# Minibinder design against a DUF4065 domain-containing protein

The surface covered by the binder brings together several parts of the target, a DUF4065 domain-containing protein: its N-terminus, some helix and loop residues from the middle of the chain, and a helix and tail near the C-terminus. The binder was a 63-residue miniprotein with three helices. All structures and outcomes here came from computational prediction, and real binding may differ.

Target sequence: MMMTLQEAKLLNAIKYFVKNTNNVGRTKLFKLLYFWDFRFFEKHGKSITDLQYFTYPFGPVPDKLYNEIKEDKLPSYLNDDLVFEDSQEFDEDNEFKPFKVLLRDKKIDMAVFTPYEEEALKEVAYIFKDATASEMTEASHIHNSPWSKTLKEKGRFQEIDYFLAKSESTPYDDEEIRERMFLRENLLHNDYD

Starting binder sequence: MEFIKEIIKEVIENLKEFLKKDPDNKLAQELLEKLEKALKNIEKKEDESDDEAREALEYLSFI

Modelled complex:
Amino acid sequence: MMMTLQEAKLLNAIKYFVKNTNNVGRTKLFKLLYFWDFRFFEKHGKSITDLQYFTYPFGPVPDKLYNEIKEDKLPSYLNDDLVFEDSQEFDEDNEFKPFKVLLRDKKIDMAVFTPYEEEALKEVAYIFKDATASEMTEASHIHNSPWSKTLKEKGRFQEIDYFLAKSESTPYDDEEIRERMFLRENLLHNDYD
Amino acid sequence: MEFIKEIIKEVIENLKEFLKKDPDNKLAQELLEKLEKALKNIEKKEDESDDEAREALEYLSFI
Repeated sequence: MMMTLQEAKLLNAIKYFVKNTNNVGRTKLFKLLYFWDFRFFEKHGKSITDLQYFTYPFGPVPDKLYNEIKEDKLPSYLNDDLVFEDSQEFDEDNEFKPFKVLLRDKKIDMAVFTPYEEEALKEVAYIFKDATASEMTEASHIHNSPWSKTLKEKGRFQEIDYFLAKSESTPYDDEEIRERMFLRENLLHNDYD
Repeated sequence: MEFIKEIIKEVIENLKEFLKKDPDNKLAQELLEKLEKALKNIEKKEDESDDEAREALEYLSFI
């Protein structure tokens, strides 16, 4: 099998966001993914993609994906369907130069998402449909957000702990979430024999 | 859908290996039972396999 479940969800979520939101460059896309994963963790106690997000100066960045794009080393499951235009540095002074994400193949396989994952995907796309990169950055900087807490406590370029997304509305306690994460790691691990 | 069917088969095999190490894990036992049932239904219903695959993914939502 060439693609894991998490990889299939990532590919099709990127396609969904590109087709269903406006002004989608690399910077906006990373934040859409962050809000999708962290919102889902708040509501359901798990990440959808298992991407690791880091405290970059202008907001949360999934640094593995960012480096793959920057170094022109995208894995085939993304590269076959997606084009990331050459990027400039992140620059919040000038919102007018969006770094574009384009689709070679516009077909989206929504069947890879559970109903709850699809609901969260649509919610994030709806909320941020017309948001600019600058507005997405401001949203990620909200007081007490996971990005803001990590920046304050650990500094820049640090991994943002998904558990910081928990609220009183999260249905599971830490131990329950860790038990489920342990089971999932043994069932869906990408680089494991 | 062939992709989702392959995912379900892989998860079933991994659950069986997991249960050798932790045989009393009720969450894993329940998931295995539900995924095996879903796979059986998918293999019986050629034109409706996508609906059965999405049901199997719903069981994964508990982890």

Each trial applied edits to the incumbent, the best binder so far, and was compared with it. The first incumbent was the starting design, which could not be placed reliably on the target.

Trial 1. N14M/L57D was predicted to impair binding. It replaced a polar amide in helix 1 with a nonpolar side chain and put a negative charge in place of a helix 3 leucine. Neither version had a dependable binding position, so contacts could not explain the result.

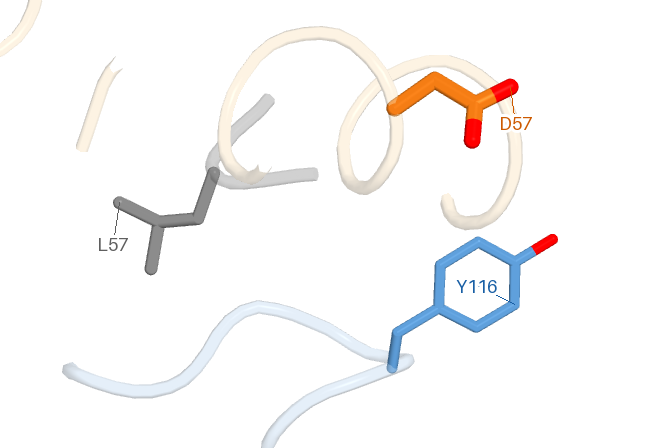
L57D near target Y116, with the old binder overlaid on the new pose, the old side chain in gray, the new one in orange and the target in blue. Here and below, any dashes link polar atoms that lie close in one sampled model; some don't hold up in repeat predictions, and the text doesn't count them.

Trial 2. A28D/L60V scored below the incumbent. Helix 2 gained a charge, and helix 3 gained a smaller, β-branched residue. Aspartate and valine both favor helices less than the residues they replaced, a possible cost, although the placement remained uncertain.

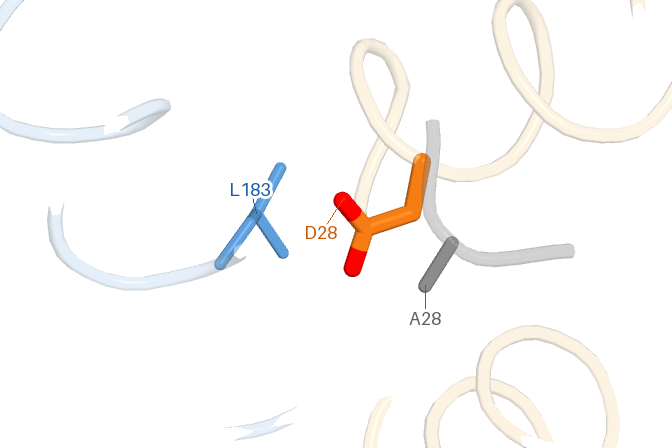
A28D with target L183.

Trial 3. M1I/E6L/L27Y/L57N gave a poorer predicted binder. The edits touched the N-terminus and every helix, removing a charge at position 6 and adding polar groups at 27 and 57. With no reliable interface, none could be singled out.

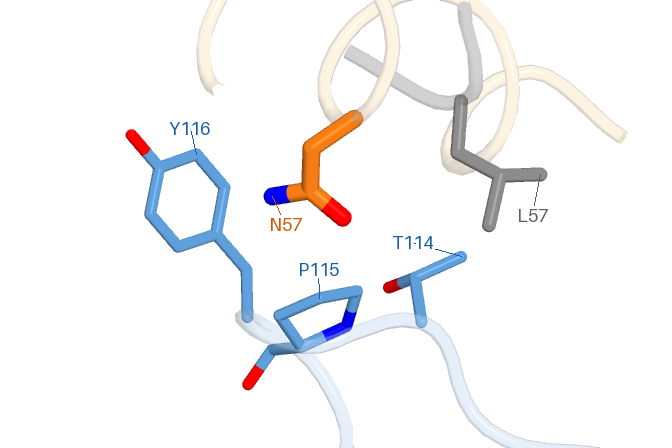
L57N with target T114, P115 and Y116, the old binder overlaid on the new pose.

Trial 4. F18G/S61T was expected to hurt binding. Helix 1 lost an aromatic ring to flexible glycine, while position 61 in helix 3 gained a methyl group. Glycine may have loosened the helix, but there were no trustworthy contacts to examine.

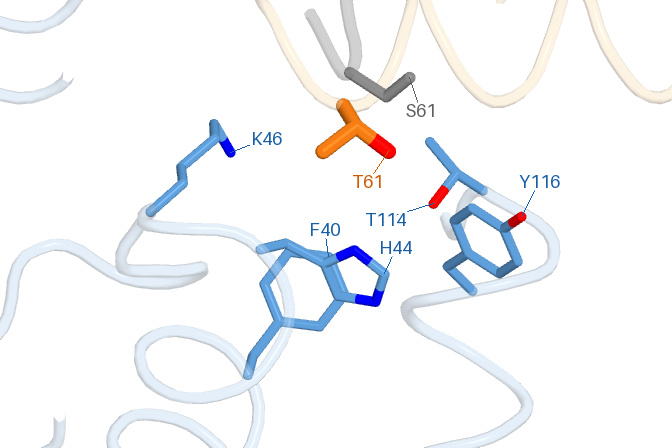
S61T with target F40, H44, K46, T114 and Y116.

Trial 5. N14I/L15M scored below the incumbent. In helix 1, position 14 lost its hydrogen-bonding amide and its neighbor became more flexible. As in trial 1, a variant with a nonpolar residue at 14 failed to settle on the target.

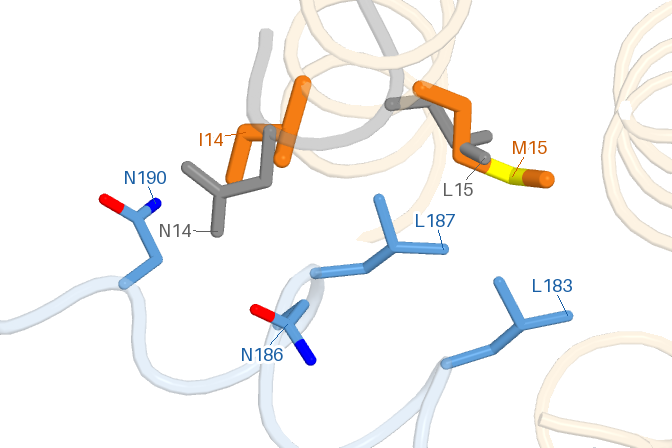
N14I/L15M with target L183, N186, L187 and N190.

Trial 6. D47E/I63L left predicted binding about the same. Both edits were conservative, lengthening an acidic loop residue and moving the branch point of the C-terminal side chain. The placement stayed ambiguous, and the incumbent was retained.

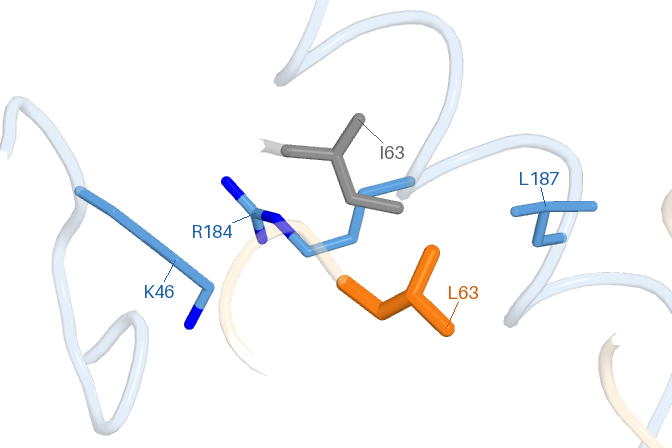
I63L with target K46, R184 and L187, the old binder overlaid on the new pose.

Trial 7. F62S/I63R was predicted to impair binding. The binder's last two residues, both hydrophobic, became a small polar residue and a positively charged one. No dependable interface emerged to show which mattered.

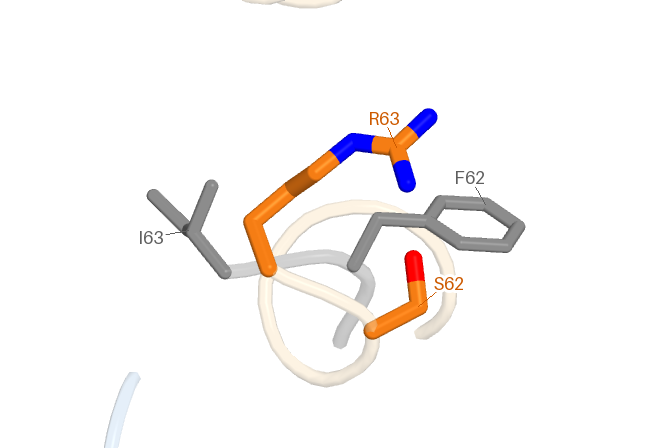
F62S/I63R, with the old binder overlaid on the new pose and no target residue close enough to draw.

Trial 8. E6D/L57A scored about level with the incumbent and was not kept. It shortened an acidic side chain in helix 1 and trimmed a helix 3 leucine to a methyl group. The binder's position was still unresolved.

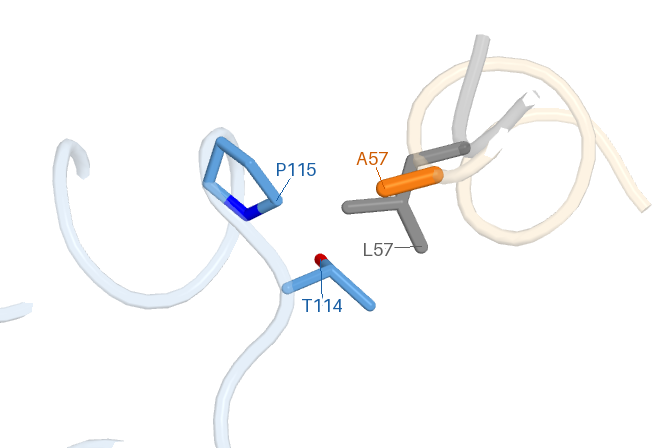
L57A with target T114 and P115, the old binder overlaid on the new pose.

Trial 9. I7F/E10A/V11I/L60E produced a poorer predicted binder. Helix 1 became more hydrophobic, while helix 3 exchanged a leucine for a charge. Neither design docked convincingly, leaving the cause open.

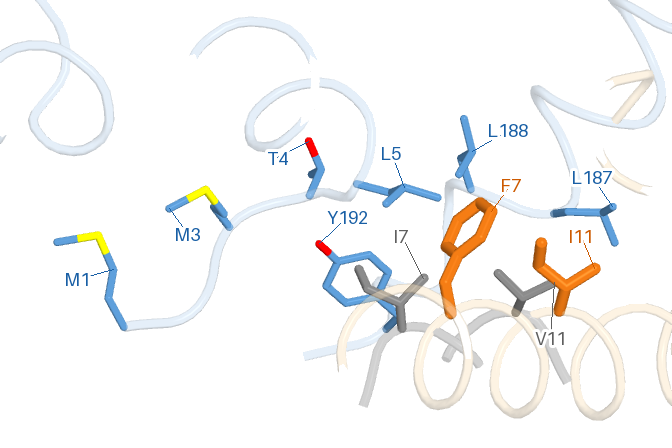
I7F and V11I with target M1, M3, T4, L5, L187, L188 and Y192.

Trial 10. F3W/L57F was expected to make little difference. Larger aromatic side chains in helices 1 and 3 did not establish a reliable placement, and the starting design remained the incumbent.

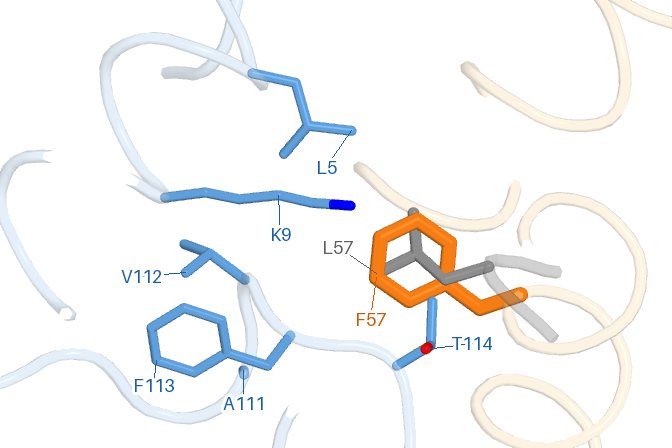
L57F with target L5, K9, A111, V112, F113 and T114.

Trial 11. E13K/F62E was predicted to improve binding greatly and became the incumbent. The binder now had a well-defined position. K13 in helix 1 formed a salt bridge with target D191, an acidic residue that the former glutamate could have repelled. At the end of helix 3, E62 hydrogen-bonded through its backbone to target R180. That bond did not require a glutamate side chain, although a negative charge may have suited the nearby arginine. The edits came together, so their shares of the gain were unknown.

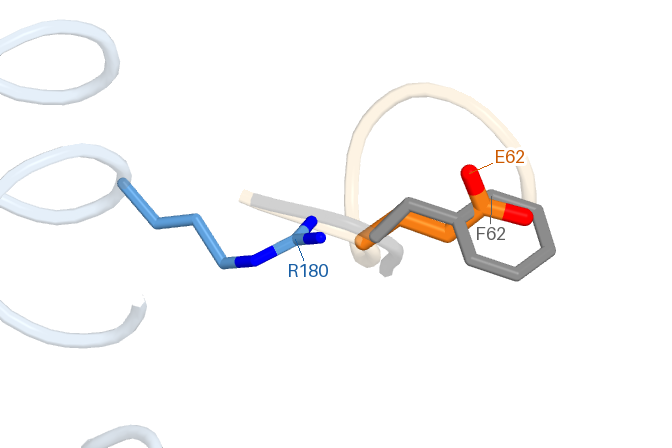
F62E with target R180.

Trial 12. N14I/L15F scored far below the incumbent. Binder N14 had hydrogen-bonded to the backbone of target L187, and both N14 and L15 had rested against that leucine. After the edits, the defined placement was lost. Isoleucine cannot make the side-chain hydrogen bond, and phenylalanine may have crowded the site. Every variant with a nonpolar residue at 14 had fared worse, which suggested a need for the amide, though each also carried another edit.

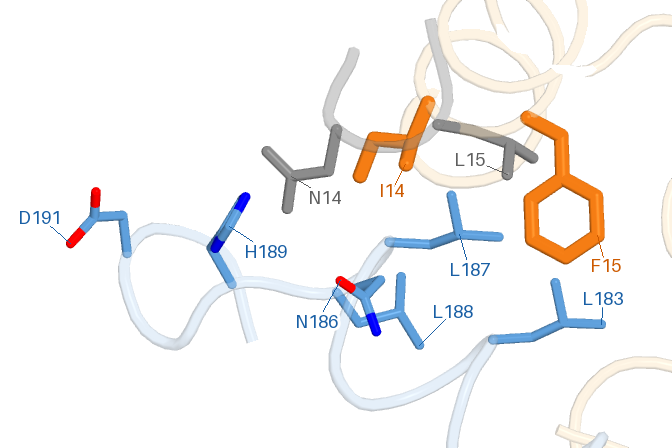
N14I/L15F with target L183, N186, L187, L188, H189 and D191.

Trial 13. F18Y/L27G gave a much poorer predicted binder. F18 in helix 1 had lain against target F182, L183 and N186, while L27 in helix 2 had touched target E179, R180 and L183. Together they had covered a stretch of the target's C-terminal helix, and the variant no longer docked reliably. Glycine removed the leucine's packing surface and may have weakened helix 2, while tyrosine added a hydroxyl to a largely nonpolar contact. Either could have been responsible.

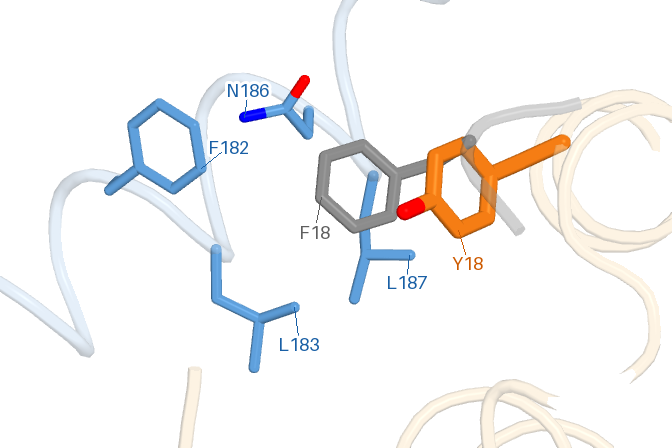
F18Y with target F182, L183, N186 and L187.

Trial 14. E10Q/L57V/S61G/I63L was predicted to improve binding and was carried forward. Binder E10 had sat close to the like charge of target D191. Neutral Q10 instead hydrogen-bonded to D191 and touched target N190, plausibly relieving repulsion. At the binder's C-terminus, L63 kept the contacts with target L183 and R184, including a backbone hydrogen bond to the latter, and exchanged contact with R180 for the nonpolar L187 and L188.

Helix 3 gave up some contact: V57 still met target T114 but no longer L5, and G61 only grazed target K46 and T114, without the backbone hydrogen bond that S61 had made to K46. Elsewhere, binder I7 reached target T4, N14 bonded to the backbone of target H189, and F18 reached target L187. Binder F3, V11 and A28 lost touch with target L5, L187 and L183, respectively. No single edit could be credited, and I63L had been part of a neutral pair in trial 6, before the binder had a defined position.

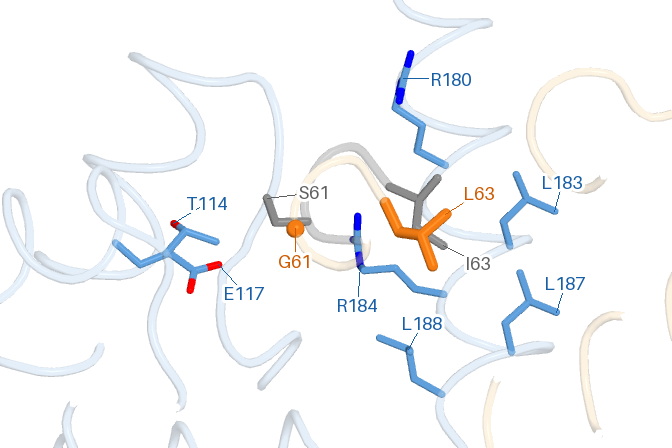
I63L and S61G with target T114, E117, R180, L183, R184, L187 and L188.

Trial 15. E6K/L15A scored above the incumbent and replaced it. In helix 1, E6 had made no consistent target contact, whereas K6 lay against target M2, probably using the hydrocarbon part of its side chain. Shrinking L15 to alanine left it only brushing target L187. Close packing by position 15 therefore seemed dispensable, although the pair did not show whether the smaller residue helped or was merely tolerated.

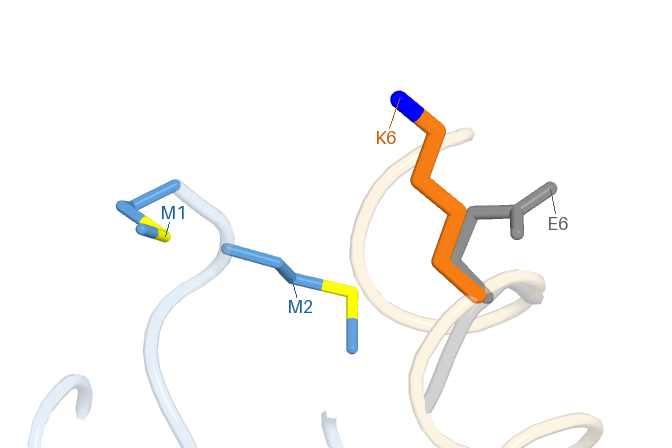
E6K with target M1 and M2.

Trial 16. I4M/E17R was expected to hurt binding and was not kept. In helix 1, I4 had packed against target V112, while M4 made only glancing contact with target L5. R17 formed a salt bridge with target D191, where E17 had had no steady partner, and binder V11 gained contact with target L188. The lost V112 packing may have outweighed these gains, particularly as binder K13 already paired with D191, but the edits were not tested separately.

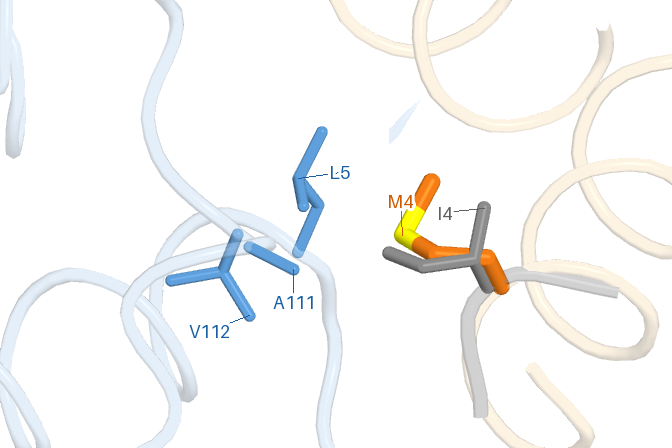
I4M with target L5, A111 and V112.

The best design came from trial 15 and carried E6K/E10Q/E13K/L15A/L57V/S61G/F62E/I63L. It was a far better predicted binder than the start, with a confidently modelled interface.

Final binder sequence: MEFIKKIIKQVIKNAKEFLKKDPDNKLAQELLEKLEKALKNIEKKEDESDDEAREAVEYLGEL

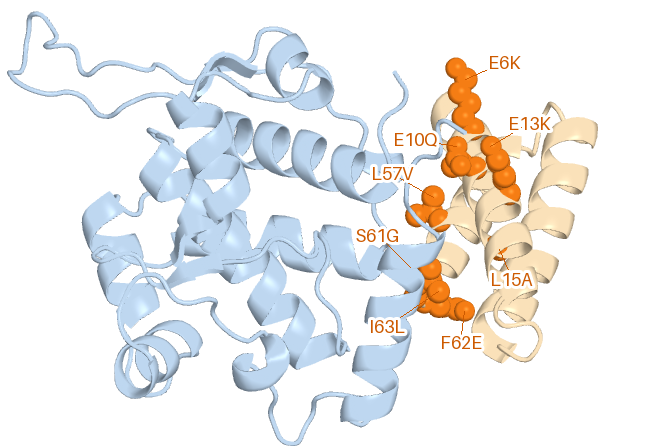
The final complex, with the target in pale blue, the binder in pale orange and side chains that differ from the start as orange spheres.

The predictions favored hydrophobic cover for the target's C-terminal helix, especially L183 and L187, supplied by phenylalanine at binder position 18 and leucines at 27 and 63. Beside that patch, they favored asparagine at 14 to hydrogen-bond to the backbone of target L187 and H189. Near target D191, the preferred combination was lysine at 13 and a neutral residue at 10, although Q10's own contacts did not persist in the final model.

A second patch, around the target's N-terminus and V112 to P115, took nonpolar binder residues F3, I4, I7, V57 and L60, with K6 against target M2 and E58 against target P115. In the final model, the backbones of binder G61, E62 and L63 bonded to target K46, R180 and R184, respectively.

Since every trial combined edits, the cautions are inferences. The predictions argued against acidic side chains facing target D191, nonpolar replacements at binder position 14, added bulk at 15, glycine at 18 or 27, and giving up the packing on target V112 for an extra salt bridge.